Antibody edits against a DUF302 domain-containing protein

The target, a DUF302 domain-containing protein from Gammaproteobacteria: MTLIRRFLLTLPMLATAALAQNAPLTIDSRYDFAATVTALETAIQEKGMTLFARIDHQAAAKEAGLDMQPATVLIYGSPKAGTPLMQNDPTLALQLPLKVLITENDGKVQVLLNSAEQVVARSNTPYSAVENTLANAEKLIRATVAVQP

The starting antibody Fv: VH: DVQLQESGPSLVKPSQTLSLTCSVTGDVDDGDAWSWIRKFPGNRLEYMGYVNIDGVTNYNPSLKSRISITRDTSKNQYYLDLNSVTTEDTATYYCANLAGDYWGQGTLVTVSA VL: DIVLTQSPATLSVTPGNSVSLSCRASQSVSVVLHWYQQKSHESPRLLIKFADELMSGIPSRFSGSGSGTDFTLSINSVETEDFGMYFCQQAFVNPRTFGGGTKLEIK

The predicted pose of the binder on its target:
């Protein structure tokens, strides 16, 4: 009599859920690539933030004799908003200033960013400490480019 | 709601510095950038510049040697200084947030000897 | 500087009719083109951002279109409160610049 054949381990889907939570947010843009970059730069500045850098990966690839799809990273933020967070938790300095990626594949323009929750996920800073700062930047990005209902 | 009010002199002599204050009241968003715009006789609008929450400024290059925009967050006030004015600086001066959805009433400044 | 040319300079219309106002840029401004209304003795009022995005509280009879260098503000069924000046503004390249305006007046 063999009683050991009755149990089947169904592994929980926790690993799959954890990977999905680590993926960046992806937003389809209502604009073409150049207009998406410009609209985001403008919105960032209008909300009083500073655009620290614009990294044009496609231009850099072309200069090196290589081809790639359009991909531009905007690095942005505010020292007044970010400094208190990094004073309280210095490990956040790895994740700040904020970044947003604009890319185009097969004519589809997408905007990728880490949510405010993802930015603080591996730090000692709870989401509640950033819901009125970093999370507002996420909302601004979405409001600027997402297709409106 | 947010309300903006310009204040300062209505008459300034040539070669002097024009100094204006924008006072912001209501549900103030400290994160906004604040700007100055002027309207000349004949309805021509000119964007002068702005200052953000961190004190970073952006000025119209045509004014860069003469303009200063500053802020005092403790008073919710923003300032325009325009040096070495001439009669061509006669205009209605507005403060506004950079997004352009809040404007002051405007103040007419006449530059005359 | 990017020059914005608005036409016509003056547009006379009978209330109830529809109109279109033109703004043309000296070089591409992408979609970063805004429309303002300024009535007599009032401050400018933002109507439309990014060529076609109607601001909250602006009547749906207003609409915008265009990209690059050619832009249009349309008013369907003009009402008496719509008379005044209309300005386009580009915010694509520093310095931001305004068009010369179109005066909308009663016919």
């Amino acid at each position: 009599m063999t009683l050991i054949r009755r149990f089947l381990l169904t592994l929980p889907m926790l690993a799959t859920a954890a990977l999905a939570q680590n993926a960046p947010l992806t937003i389809d843009s209502r604009y073409d690539f150049a207009a998406t970059v410009t609209a985001l730069e403008t919105a960032i500045q209008e909300k009083g933030m500073t655009l620290f850098a614009r990294i044009d990966h496609q231009a850099a690839a072309k200069e090196a004799g290589l081809d790639m799809q359009p991909a531009t990273v905007l690095i942005y933020g505010s020292p007044k908003a970010g400094t208190p967070l990094m004073q309280n938790d210095p490990t956040l300095a790895l994740q700040l200033p904020l970044k947003v990626l604009i890319t185009e594949n097969d004519g589809k323009v997408q905007v990728l960013l880490n949510s405010a929750e993802q930015v603080v996920a591996r730090s000692n800073t709870p989401y509640s400490a950033v819901e009125n700062t970093l999370a507002n930047a996420e909302k601004l990005i979405r409001a600027t480019v997402a297709v409106q209902p | 709601d947010v309300q903006l009010q310009e204040s300062g002199p209505s008459l300034v002599k040539p070669s002097q510095t024009l100094s204006l204050t924008c006072s912001v009241t209501g549900d103030v968003d400290d994160g906004d950038a604040w700007s100055w715009i002027r309207k000349f006789p004949g309805n021509r609008l000119e964007y002068m510049g702005y200052v953000n929450i961190d004190g970073v400024t952006n000025y119209n290059p045509s004014l860069k040697s003469r303009i200063s925009i500053t802020r005092d967050t403790s008073k919710n006030q923003y300032y325009l200084d325009l040096n070495s004015v001439t009669t061509e600086d006669t205009a209605t001066y507005y403060c506004a947030n950079l997004a352009g959805d809040y404007w002051g009433q405007g103040t007419l400044v006449t530059v005359s000897a | 500087d990017i020059v914005l040319t608005q036409s016509p300079a003056t547009l006379s219309v009978t209330p109830g009719n529809s109109v279109s106002l033109s703004c043309r840029a000296s070089q591409s401004v992408s979609v970063v083109l805004h429309w303002y209304q300024q009535k007599s003795h009032e401050s400018p009022r933002l109507l439309i951002k990014f060529a076609d995005e109607l601001m909250s509280g602006i009547p749906s009879r207003f609409s915008g279109s265009g990209s690059g260098t050619d832009f249009t503000l349309s008013i369907n069924s003009v009402e008496t409160e719509d008379f005044g000046m209309y300005f386009c503004q580009q915010a694509f390249v520093n310095p931001r610049t305004f068009g010369g305006g179109t005066k909308l007046e009663i016919k």

The site spans a target helix from A35 to K47, the adjoining G48 to T50, nearby R30 and Y31, and S78 to A81. Numbering runs sequentially along each chain, not by an antibody scheme. All structures and outcomes here are predictions, with no measured affinities behind them. Each variant is compared with the reference, the best design so far.

1. What does heavy-chain A99→K do? Predicted binding stays about the same. Lysine rests against target E46 as alanine did, forming no salt bridge despite the opposite charges. Heavy-chain I53 loses its backbone hydrogen bond to target K80. The starting design remains the reference.

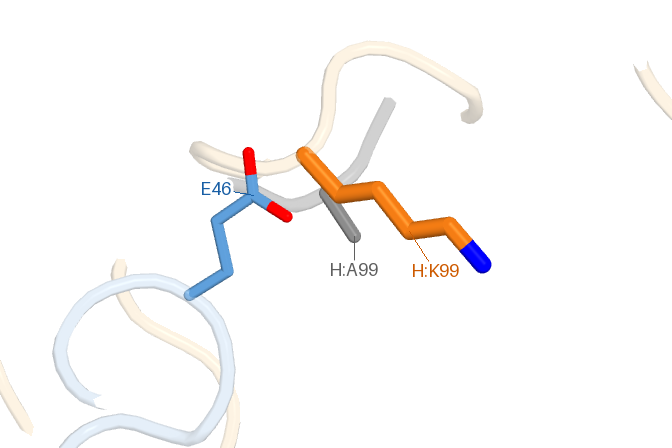
Heavy-chain A99→K beside target E46, with the old side chain gray, the new one orange and target residues blue. Throughout, dashed lines are the polar contacts of just the one model drawn; the text goes by what most predictions agree on, which may be fewer bonds.

2. How does light-chain V31→I + F50→W fare? The calculation shows no real preference, so neither edit is kept. Isoleucine adds target A35 to valine's contact with Y31, while tryptophan covers target A39 and T42 as phenylalanine did. The extra bulk seems tolerated but unrewarded.

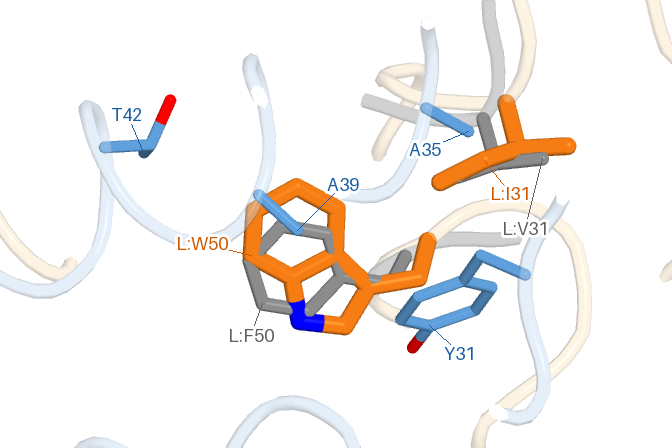
Light-chain V31→I + F50→W with target Y31, A35, A39 and T42.

3. What follows from heavy-chain I53→L + L98→F? The variant is far less likely to bind, by the model, and is dropped. In the reference, I53 lies against target K80 and hydrogen-bonds to it through the backbone, while L98 meets target Q45 and E46. The variant cannot be placed reliably, so either shape change could be responsible.

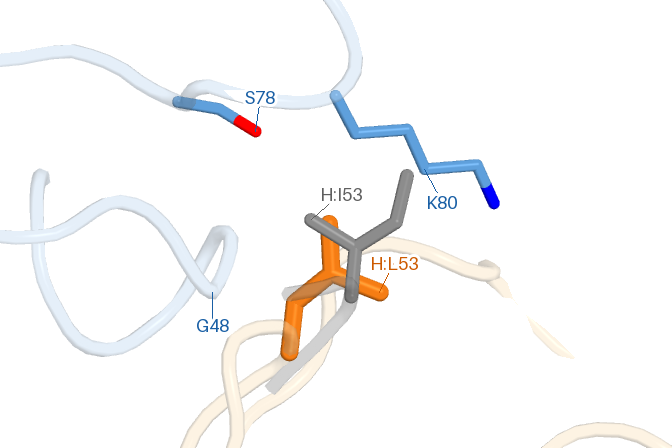
Heavy-chain I53→L with target G48, S78 and K80.

4. What about heavy-chain D32→Y + N52→D? This pair is predicted to weaken binding sharply and is discarded. D32 only grazes target E46 to G48, but N52 hydrogen-bonds to target T50 and the G48 backbone. Aspartate lacks asparagine's donor group, and tyrosine may crowd the site, though no dependable pose emerges to check either idea.

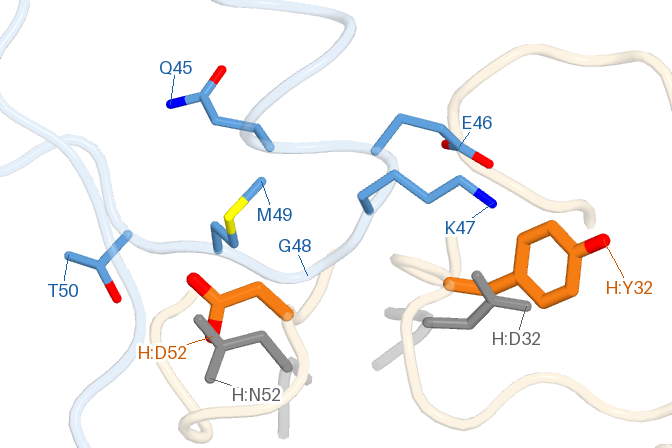
Heavy-chain D32→Y + N52→D with target Q45 through T50.

5. How does the model judge heavy-chain A33→Q + I53→K + D54→H? It strongly disfavors them, leaving the reference unchanged. A33 sits at the fringe of target Q45, E46 and G48, while D54 hydrogen-bonds to target S78 and the K80 backbone. Removing that acid and putting lysine near K80 could be costly, but the variant's placement is too uncertain to assign blame.

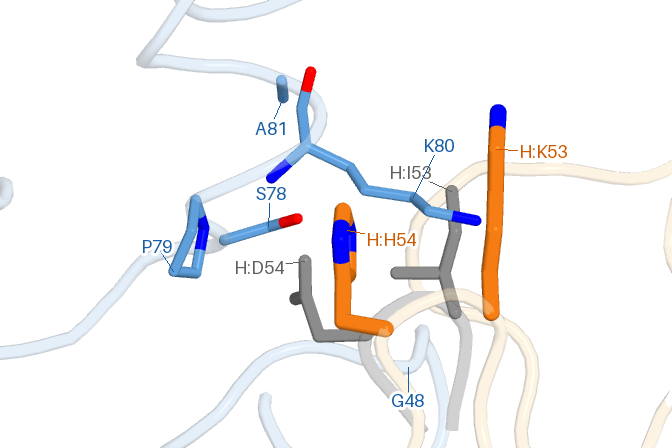
Heavy-chain I53→K + D54→H, laid onto the reference pose, with target G48 and S78 through A81.

6. What happens with heavy-chain Y50→R + V56→M? The modelled interaction gets weaker, and the pair is rejected. Both positions were marginal contacts; now arginine hydrogen-bonds to target Q45 and methionine lies against target T50. However, heavy-chain I53 loses its hydrogen bond to target K80, and D54 its packing there. The longer side chains may displace CDR-H2.

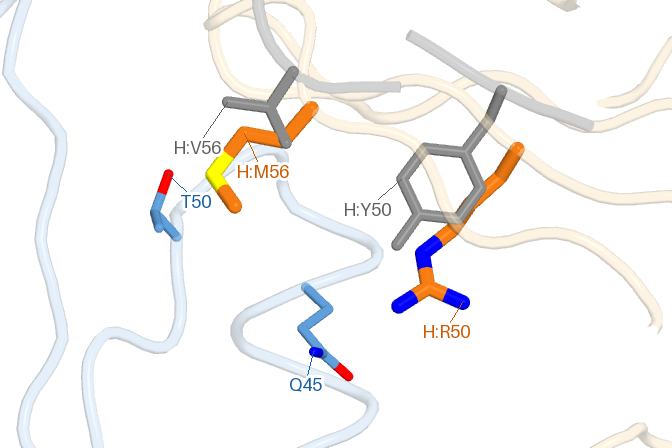
Heavy-chain Y50→R + V56→M with target Q45 and T50.

7. Where does heavy-chain G31→K + L98→A lead? Predicted binding hardly moves, and the reference stands. Position 31 loses its backbone hydrogen bond to target G48, and alanine keeps target E46 but not Q45. Perhaps compensating, heavy-chain D32 gains a salt bridge with target K47, and heavy-chain A33 a backbone hydrogen bond with E46.

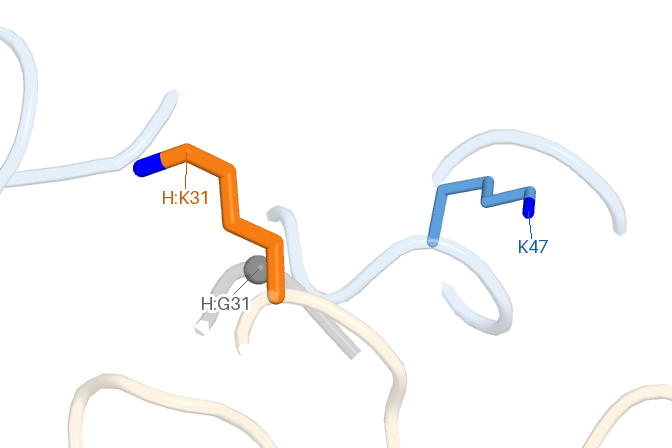
Heavy-chain G31→K with target K47.

8. What is the effect of light-chain V32→T? It is predicted to strengthen binding and becomes the reference. The residue's contact shifts from target T38 to T42, one helical turn along. Threonine is about valine's size but carries a hydroxyl, which may suit this partly polar face.

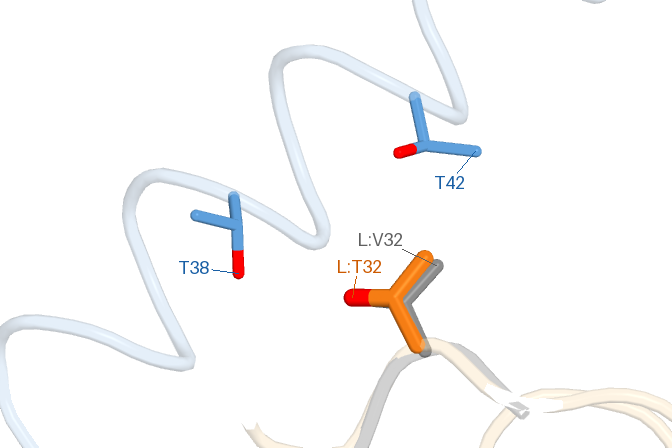
Light-chain V32→T with target T38 and T42.

9. How does light-chain F50→L + R96→S compare? The calculation disfavors it, so it is set aside. Leucine retains target A39 and T42 and adds a backbone hydrogen bond to Y31, but serine gives up arginine's salt bridge with target E46. Despite further light-chain gains along the helix, heavy-chain hydrogen bonds to target G48 and T50 disappear. The lost charge pair is a plausible, unisolated cause.

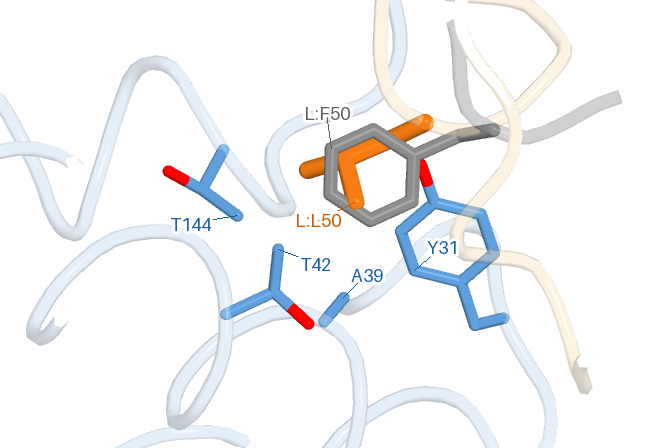
Light-chain F50→L with target Y31, A39, T42 and T144.

10. What comes of heavy-chain G31→F + Y50→S? The modelled interaction gets stronger, and both edits enter the reference. Phenylalanine keeps the backbone hydrogen bond to target G48 and reaches A81, while serine abandons tyrosine's faint contact with target Q45. Light-chain D52 gains a salt bridge with target R30, though light-chain E53 loses its hydrogen bond to target Y31. Added packing or reduced crowding could explain the gain.

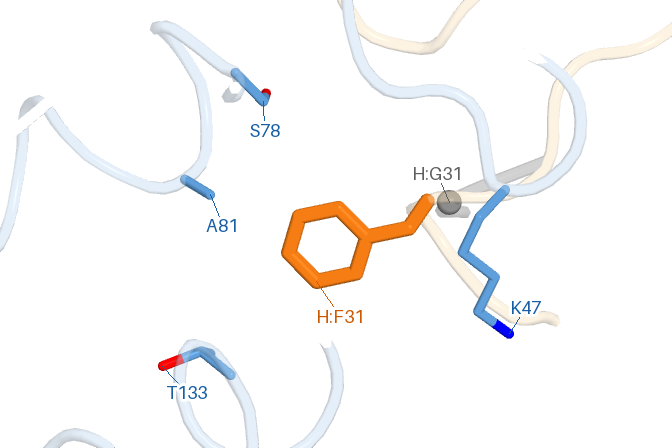
Heavy-chain G31→F with target K47, S78, A81 and T133.

11. What does light-chain A91→R change? Binding becomes less likely, by the model, so alanine stays. Arginine trades a backbone hydrogen bond to target T42 for a salt bridge with E46. Light-chain K49 loses its own bridge to E46, and light-chain T32 and F50 lose T42. The newcomer apparently displaces existing partners.

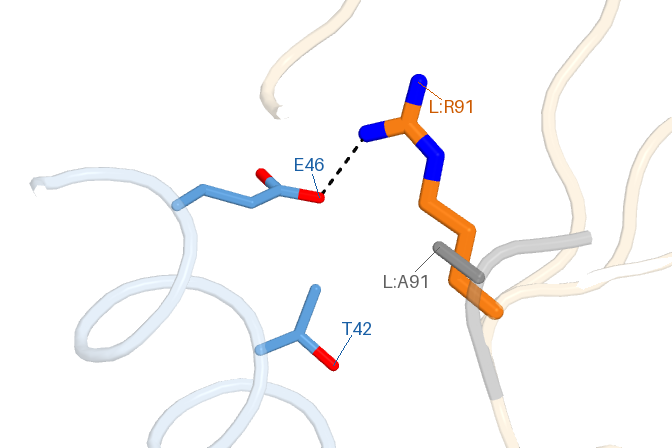
Light-chain A91→R with target T42 and E46.

12. How does heavy-chain D29→S + F31→D + A99→G turn out? The calculation rates it about level, and it is not adopted. Serine loses a salt bridge with target K47, aspartate gives up target G48 and A81, and glycine, like alanine, only skims E46. Heavy-chain I53 takes over from N52 in hydrogen-bonding to the G48 backbone. Phenylalanine at 31 therefore seems replaceable.

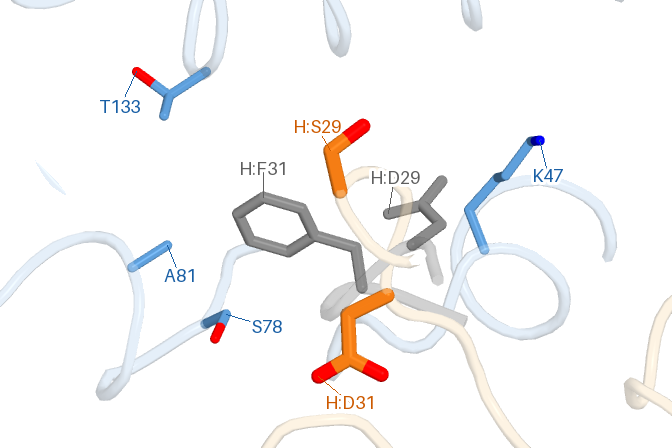
Heavy-chain D29→S + F31→D with target K47, S78, A81 and T133.

13. What about heavy-chain D30→E + light-chain S30→G + F92→V? The calculation favors this variant, making it the reference. Neither acid holds a lasting target contact, glycine brushes target A35 where serine brushed A35 and T38, and valine meets T38 as phenylalanine did. These contacts do not explain the gain.

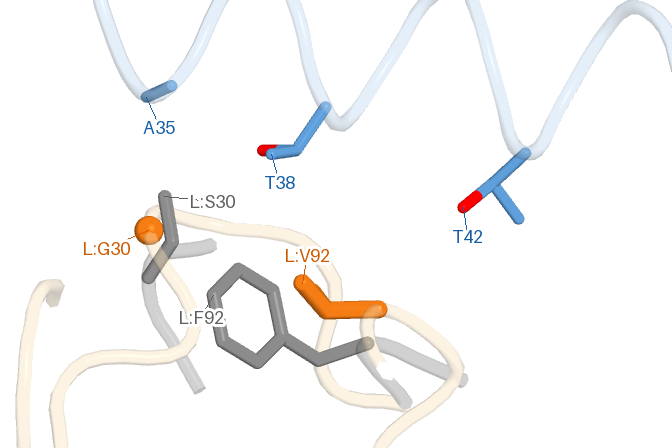
Light-chain S30→G + F92→V with target A35, T38 and T42.

14. What results from light-chain F50→M + A91→F? The modelled interaction gets much weaker, and the pair is dropped. Methionine keeps target A39 but swaps T42 for Y31, while phenylalanine presses against T42 without alanine's backbone hydrogen bond. Light-chain D52 also loses its bridge to target R30. As in variant 11, bulk at 91 may disturb the fit, although methionine could contribute.

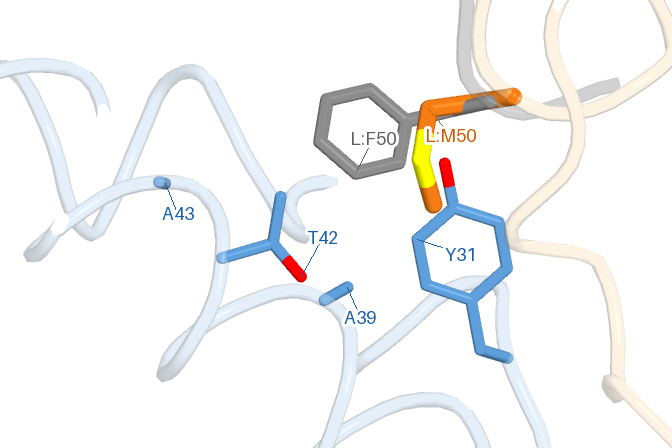
Light-chain F50→M with target Y31, A39, T42 and A43.

Variant 13 is the best overall, with a confidently modelled interface, and is far more likely to bind than the start, by the model. It carries heavy-chain D30→E + G31→F + Y50→S and light-chain S30→G + V32→T + F92→V.

Its sequence: VH: DVQLQESGPSLVKPSQTLSLTCSVTGDVDEFDAWSWIRKFPGNRLEYMGSVNIDGVTNYNPSLKSRISITRDTSKNQYYLDLNSVTTEDTATYYCANLAGDYWGQGTLVTVSA VL: DIVLTQSPATLSVTPGNSVSLSCRASQSVGVTLHWYQQKSHESPRLLIKFADELMSGIPSRFSGSGSGTDFTLSINSVETEDFGMYFCQQAVVNPRTFGGGTKLEIK

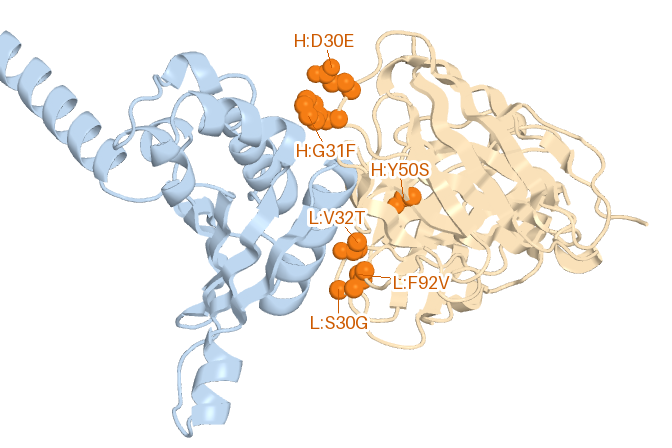
The final complex, target pale blue and binder pale orange, with side chains that differ from the start as orange spheres.

What does this target want? Along its helix, the predictions favor light-chain threonine at 32 and a small residue at 91 against target T42, the best-isolated findings. They also favor a light-chain aromatic at 50 over target A39 and T42, with valine sufficient at 92 beside T38. Light-chain K49 and R96 supply positive charge for target E46, and D52 negative charge for target R30.

On the heavy chain, the predictions favor keeping N52's amide at target G48 and T50, with hydrophobic I53 and acidic D54 at target S78 to K80. Every variant altering this trio fares far worse, though always with several edits at once. Heavy-chain 31 and 99 appear permissive. Avoid bulk at light-chain 91, and new polar contacts that cost established ones.